Substitutions in a minibinder against a Rubinisphaera carboxypeptidase regulatory-like domain-containing protein

The target was a carboxypeptidase regulatory-like domain-containing protein from Rubinisphaera.

Target sequence: MLWNVRGLCAVMALLWAIPGCGGGDNGPQTYQVSGLVTYAGKPVSSGRIAFLPPADAGGPSYLFELNEGRYTGEVSAGQKRVEIYGTFETGEMESDDTGEKQIPVLETLPDKYNQSSELEVTISEGNNEDVNFELE

Starting binder sequence: DDDDDDDDYYYFKKQIEQQMKKLEEEMEKFKKMGLKGRIRRKYEQFMEQQLKTLYFLYYRNFQ

This is the structural model for those sequences.
């Protein structure tokens, strides 16, 4: 069953692209942000990355899925706190019960990258490519 | 609609809710796949961790 994991994690749901453009501003201008998240040199297999306003400021927050460490989305400009949730491969393997192959062992990222995160980034006006996080 | 400018969290809340709903749908599809053994347990752990993340974000910001 090698081909259905991709369908489980890959979601391009454009159905909530709402045509109801109201008359009001719904928030600050956002800009494209994309990058790669690794832990100990390996992509974070699956997870989420959150961009939050600074602790003493208000403002919108953003949440994106990680797919093999990669994320893309739109975030307003300025300094952001970053929280990263997900799993990584430990390097260990275990046998599946079907007897076909070894499968990698996964563990969750440490709290210092999410619940207790001190990660920060500044989002520029314009495209923000290669906004990467190399976690250790 | 004029006192809603303090609702910076409204958009974030909707993102979390939409992702929770999508995750629930994926969990139903997973159950229908009939996977067994260690593969099933790994999928269950993976899904539970994702759901824990979404619940933590939801309750931290909107409880």
């Amino acid at each position: 069953m090698l081909w259905n994991v991709r369908g489980l994690c890959a979601v391009m749901a454009l159905l909530w692209a709402i045509p109801g453009c109201g008359g009001g501003d719904n928030g600050p201008q956002t800009y494209q942000v994309s990058g790669l998240v690794t832990y100990a040199g390996k992509p974070v297999s699956s997870g989420r990355i959150a961009f939050l306003p600074p602790a003493d400021a208000g403002g919108p927050s953003y949440l994106f899925e990680l797919n093999e460490g990669r994320y893309t989305g739109e975030v307003s400009a300025g300094q952001k706190r970053v929280e990263i949730y997900g799993t990584f491969e430990t390097g260990e393997m275990e046998s599946d019960d079907t007897g076909e192959k070894q499968i990698p062992v996964l563990e969750t990222l440490p709290d210092k990258y999410n619940q207790s995160s001190e990660l920060e980034v500044t989002i520029s006006e314009g495209n923000n490519e290669d906004v990467n996080f190399e976690l250790e | 609609d004029d006192d809603d400018d303090d609702d910076d969290y409204y958009y974030f809340k909707k993102q979390i809710e939409q992702q929770m709903k999508k995750l629930e749908e994926e969990m139903e599809k997973f159950k229908k796949m009939g996977l067994k053994g260690r593969i099933r347990r790994k999928y269950e752990q993976f899904m539970e961790q994702q759901l824990k993340t979404l619940y933590f974000l939801y309750y931290r910001n909107f409880q």

All structures and effects on binding described here were predicted by computation, and none was measured at the bench.

1. Leu54→Tyr, in the binder's second helix, scored below the starting design, which remained the parent sequence. Leucine had rested against target Arg48, whereas the mutant could not be placed on the target with confidence. A large aromatic ring may not have fitted the space beside that arginine.

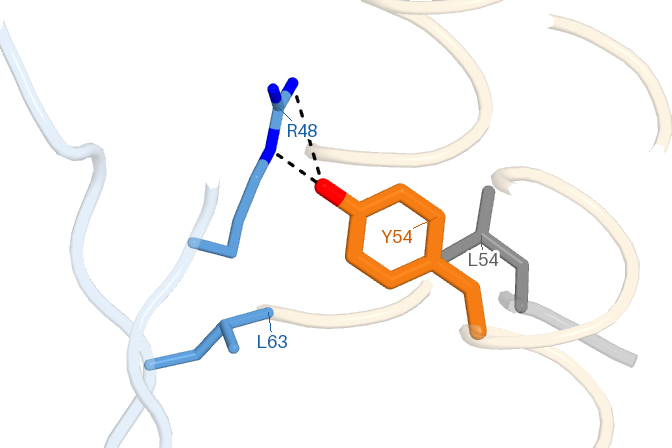
Binder Leu54→Tyr beside target Arg48 and Leu63, with the old side chain in gray, the new one in orange and target residues in blue. These views use one predicted model apiece and draw its polar contacts as dashes; some don't hold up in repeat predictions, and the text doesn't count them.

2. Gln18→Trp, in the first helix, scored about level with the parent sequence and was not kept. The binder shifted on the target, but neither side chain made a lasting contact, suggesting that this position contributed little to recognition.

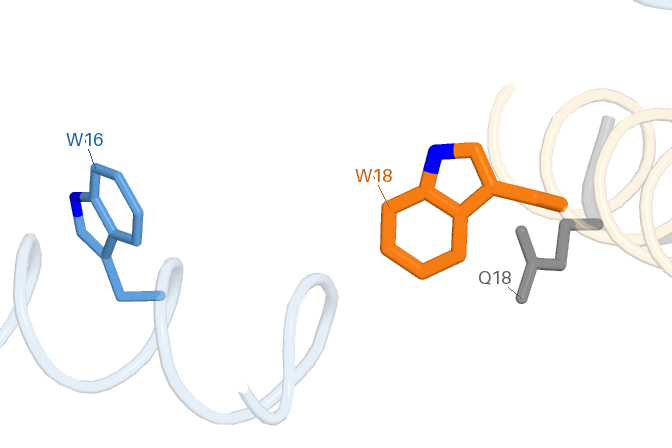
Binder Gln18→Trp with target Trp16.

3. A mutant combining Lys22→Phe in the first helix, Gly37→Arg in the loop and Gln50→Tyr in the second helix scored far below the parent sequence. Lys22 had formed a salt bridge with target Glu65, Gln50 had hydrogen-bonded to target Arg48, and Gly37 had only grazed target Asp97. No reliable binding arrangement emerged. Replacing two polar partners with rings was a plausible cause, although no substitution could be blamed individually.

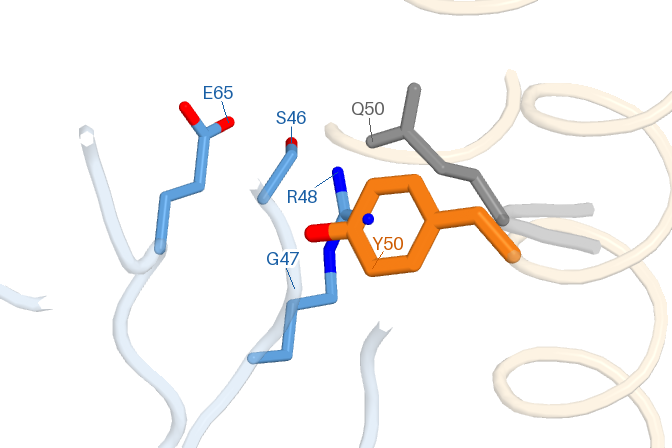
Binder Gln50→Tyr, overlaid on the parent's pose, with target Ser46, Arg48 and Glu65.

4. With Tyr11→Phe in the first helix, the binder scored above the parent sequence, and the substitution was carried forward. Tyrosine had merely brushed target Ser61 and Tyr62, but phenylalanine packed against target Pro60 and Tyr62. The binder also shifted, and its Gln15 gained a hydrogen bond to the backbone of target Ser61. Removing the hydroxyl probably let the ring settle against these largely nonpolar side chains.

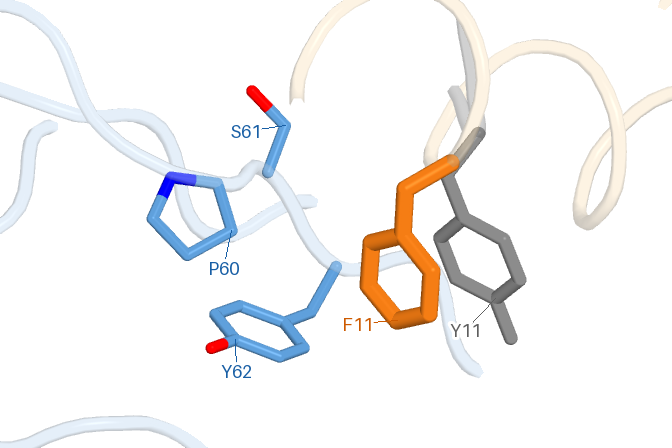
Binder Tyr11→Phe with target Pro60, Ser61 and Tyr62.

5. Gln50→Asn, in the second helix, scored below the parent sequence. Asparagine preserved the hydrogen bond to target Arg48 but lost glutamine's packing against target Ser46. The two amides differ by one methylene group, so reach appeared to matter as well as hydrogen bonding.

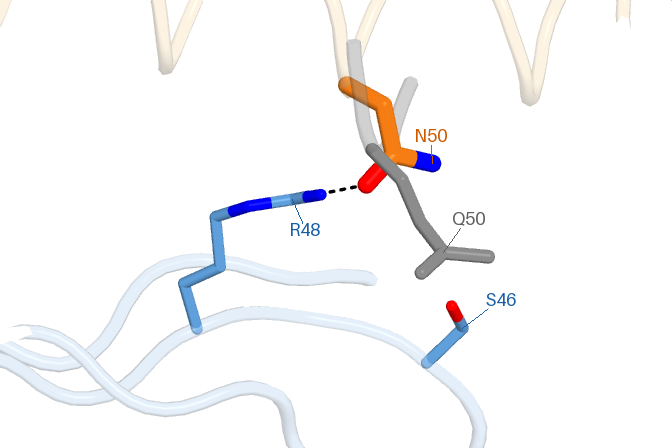
Binder Gln50→Asn with target Ser46 and Arg48.

6. Together, Lys42→Phe and Phe46→Leu in the second helix scored above the parent sequence, and both were retained. Lys42 had lain against target Ile103, while Phe42 met target Pro104 and Leu106. Leu46 kept the contact with target Leu106 and added Ser46, although binder Phe12 lost its packing on target Leu63. A ring plausibly suited the hydrophobic strand better than lysine, but the two contributions could not be separated.

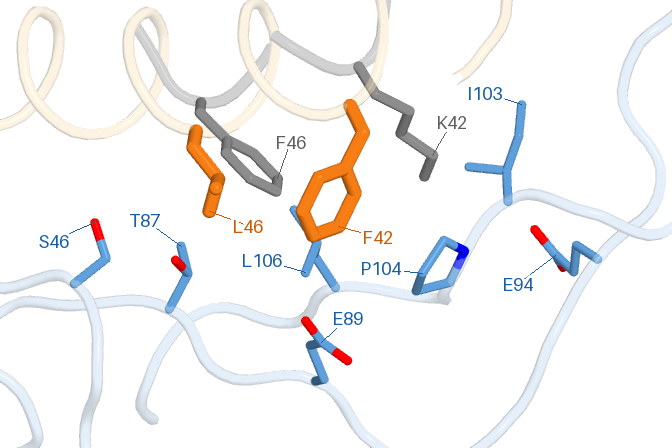
Binder Lys42→Phe and Phe46→Leu with target residues including Ser46, Ile103, Pro104 and Leu106.

7. The Phe42→Tyr mutant scored above the parent sequence and replaced it. Tyrosine maintained the packing on target Pro104 and Leu106 and extended it to Ile103. Broader coverage of this strand probably helped, and the hydroxyl offered hydrogen-bonding capacity that phenylalanine lacked.

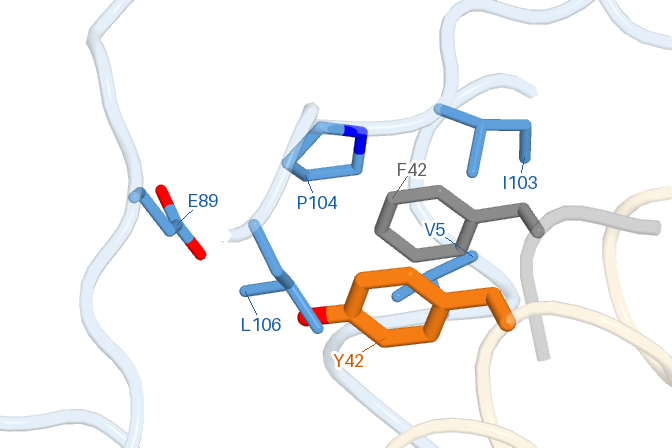
Binder Phe42→Tyr with target Val5, Glu89, Ile103, Pro104 and Leu106.

8. Asp8→His and Glu26→Asp in the first helix, joined by Leu57→Ile in the second, scored below the parent sequence. His8 still touched target Gly59 and Pro60, and Ile57 still met target Leu63 and Tyr85. Asp26 avoided the close approach of like charges between binder Glu26 and target Glu65, and binder Gln50 gained packing on target Ser46. However, binder Lys22 lost its salt bridge to target Glu65. That loss, or isoleucine's different branching, may have outweighed the gains.

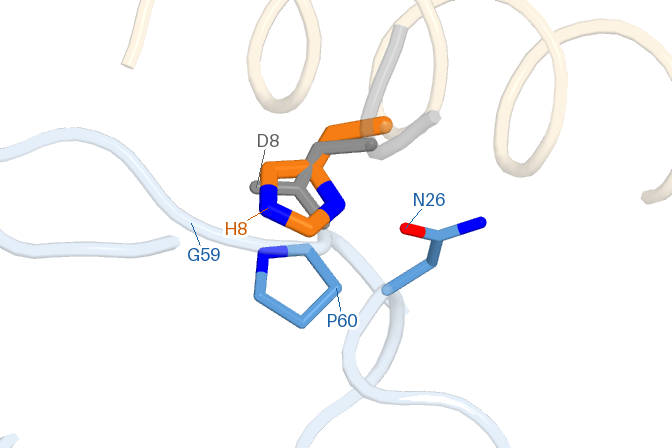
Binder Asp8→His with target Asn26, Gly59 and Pro60.

9. Tyr42→Phe, Leu46→Lys and Arg60→Lys, all in the second helix, scored on a par with the parent sequence and were not adopted. Phe42 gave up the contact with target Ile103, while Lys46 exchanged packing on target Leu106 for a salt bridge with target Glu68. Lys60 preserved the salt bridge to target Glu83, and binder Thr53 gained contact with target Arg48. Since phenylalanine had scored below tyrosine at position 42, the other substitutions may have compensated.

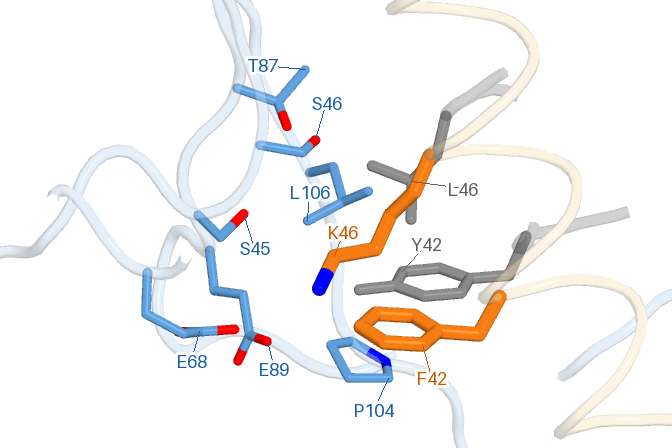
Binder Tyr42→Phe and Leu46→Lys with target residues including Glu68, Pro104 and Leu106.

10. A mutant carrying Arg38→Lys, Arg40→Lys and Phe56→Tyr in the second helix scored much like the parent sequence, which stayed in place. Lys38 remained against target Asp96 but traded arginine's salt bridge to Glu94 and packing on Ile103 for a hydrogen bond to the target backbone at Ser95. Position 40 had no consistent partner, and either ring at 56 lay against target Tyr85 and Gln115. These conservative exchanges seemed to be tolerated.

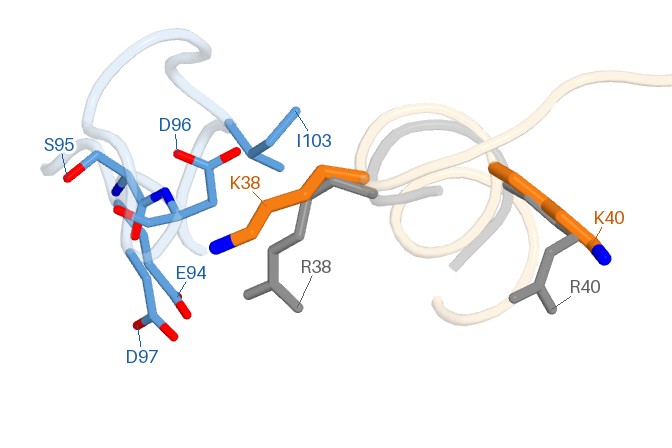
Binder Arg38→Lys and Arg40→Lys with target Glu94, Ser95, Asp96, Asp97 and Ile103.

11. Gln18→Tyr in the first helix, with Gln45→Phe and Leu57→Arg in the second, scored far below the parent sequence. Gln18 had lacked a stable partner, Gln45 had touched target Leu106, and Leu57 had nestled against target Leu63 and Tyr85. The mutant's placement was too uncertain to assign new contacts. Putting a long, charged arginine into that hydrophobic site was a likely cause, though it was not tested alone.

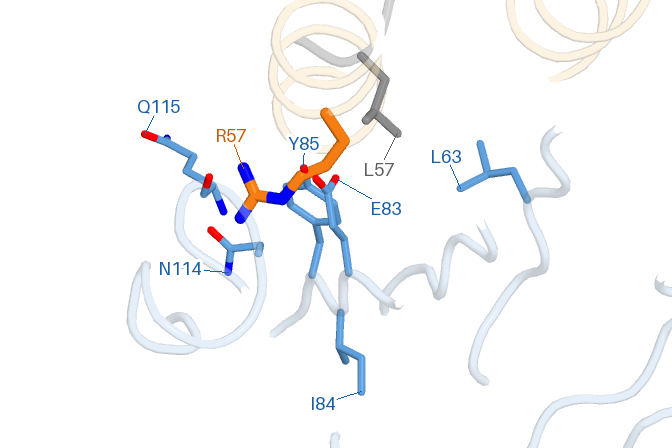
Binder Leu57→Arg, overlaid on the parent's pose, with target residues including Leu63, Glu83 and Tyr85.

12. Combining Lys31→Arg in the first helix with Leu46→Lys and Phe56→Tyr in the second gave a mutant that scored above the parent sequence, and all three were carried forward. Neither residue at 31 engaged the target steadily, and Tyr56 kept the packing on target Tyr85 and Gln115. Lys46 touched target Ser46 in addition to Leu106, presumably through its hydrocarbon stem, and binder Gln45 gained a hydrogen bond to the backbone of target Leu106. These additions may explain the gain, but Lys46 and Tyr56 had each appeared in a mutant that made no difference, so no single substitution earned the credit.

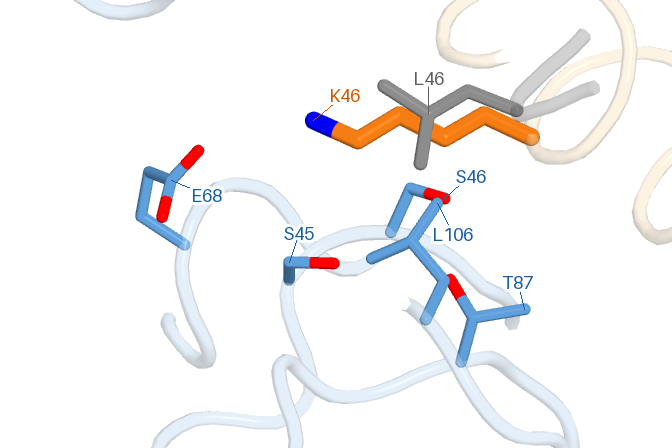
Binder Leu46→Lys with target Ser45, Ser46, Glu68, Thr87 and Leu106.

13. The first-helix pair Gln19→Glu and Lys22→Ala scored below the parent sequence. Gln19 had hydrogen-bonded to target Arg48 and the backbone of target Leu63, while also packing against that leucine. Glu19 made only a salt bridge to Arg48, and Ala22 forfeited the one to target Glu65. Binder Asp8 and Phe11 also lost contact with target Gly59 and Pro60, respectively. The new charge pair apparently could not replace this network.

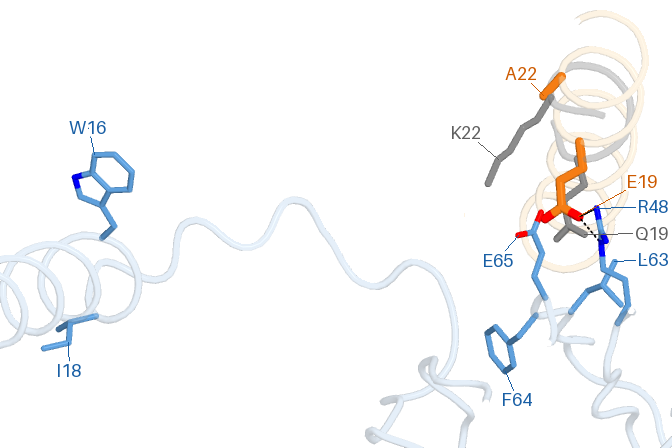
Binder Gln19→Glu and Lys22→Ala with target residues including Arg48, Leu63 and Glu65.

14. On its own, Gln19→Ile scored far below the parent sequence. Isoleucine, whose side chain cannot form hydrogen bonds, scarcely reached target Arg48 and Leu63. Binder Asp8 lost its hydrogen bond to the backbone of target Gly59, and binder Phe11 came away from target Pro60 and Tyr62, although binder Gln49 gained packing on target Thr108. The glutamine therefore seemed to anchor this stretch of the first helix.

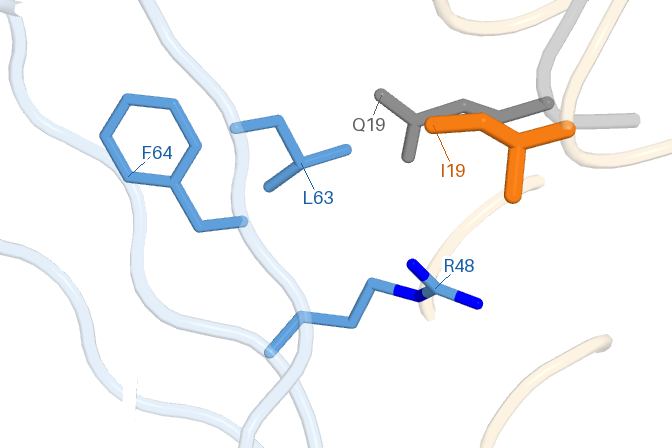
Binder Gln19→Ile with target Arg48, Leu63 and Phe64.

15. Arg38→Lys with Tyr56→Phe scored roughly the same as the parent sequence, and neither was kept. Lys38 retained the hydrogen bond to the backbone of target Ser95 and leaned on target Glu94 and Asp96, but lacked arginine's salt bridge to Glu94 and contact with Ile103. Phe56 still met target Tyr85 and Gln115. Binder Gln45 lost its hydrogen bond to the backbone of target Leu106, suggesting that neither this bond nor the Tyr56 hydroxyl was essential.

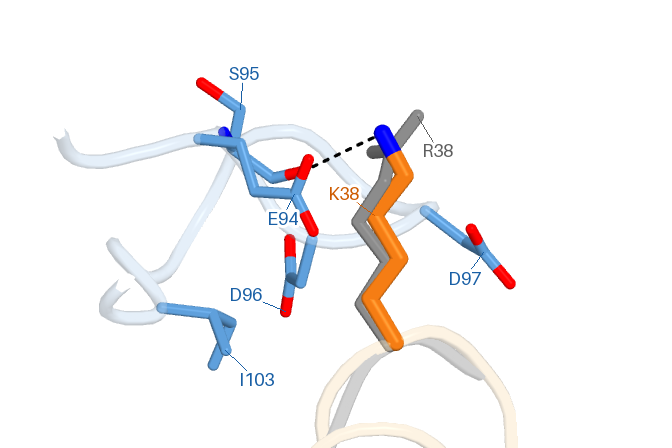
Binder Arg38→Lys with target Glu94, Ser95, Asp96, Asp97 and Ile103.

16. With Leu57→Thr in the second helix, the binder scored far below the parent sequence. Leucine had spanned target Leu63 and Tyr85, whereas threonine made only glancing contact with Tyr85. The binder shifted, and its Arg60 gained a hydrogen bond to that tyrosine. Threonine was probably too short and polar to fill the hydrophobic site.

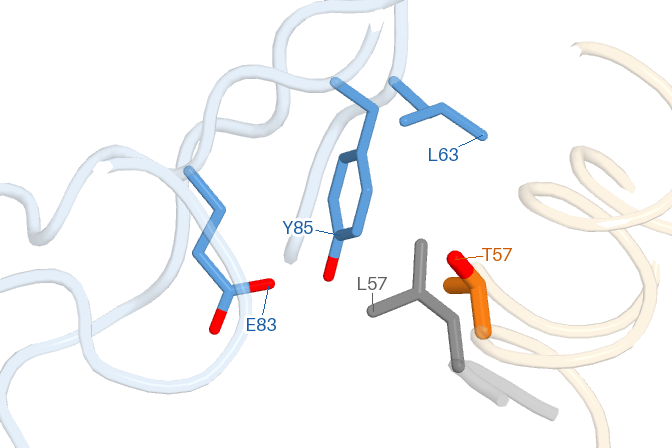
Binder Leu57→Thr with target Leu63, Glu83 and Tyr85.

The best design overall was mutant 12, which scored far above the starting design and had a confidently predicted interface. It carried Tyr11→Phe, Lys31→Arg, Lys42→Tyr, Phe46→Lys and Phe56→Tyr.

Final binder sequence: DDDDDDDDYYFFKKQIEQQMKKLEEEMEKFRKMGLKGRIRRYYEQKMEQQLKTLYYLYYRNFQ

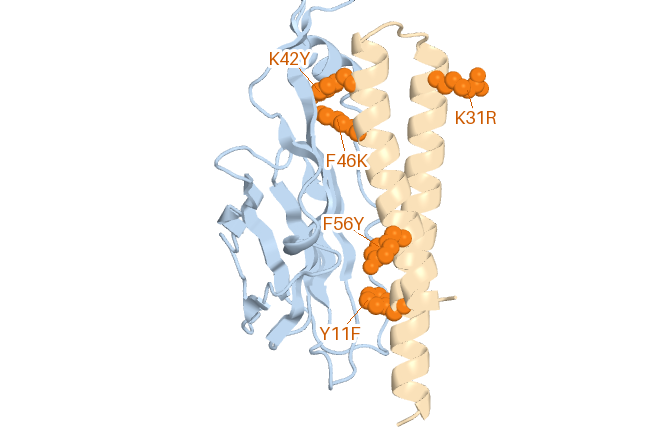
The final complex, with the target in pale blue, the binder in pale orange and side chains that differ from the start as orange spheres.

The predictions favored nonpolar side chains matched in shape to the target: Phe11 against target Pro60 and Tyr62, Leu54 against target Arg48, and Leu57 across target Leu63 and Tyr85. At binder position 42 they preferred tyrosine, which covered target Ile103, Pro104 and Leu106 and, in the final model, also touched target Val5 and hydrogen-bonded to target Glu89. Position 56 accepted either phenylalanine or tyrosine, and position 46 either leucine or lysine.

Among polar contacts, the predictions favored glutamines at binder positions 19 and 50, both hydrogen-bonded to target Arg48, and Lys22 opposite target Glu65. Arginine or lysine served at binder positions 38 and 60, facing acidic target residues. The changes to avoid, by these predictions, were removing the amide at 19, shortening it at 50, placing a bulky ring at 54 and putting a small polar residue at 57. On the less direct evidence of combined substitutions, they also disfavored a charge at 57 and loss of the salt bridge from 22.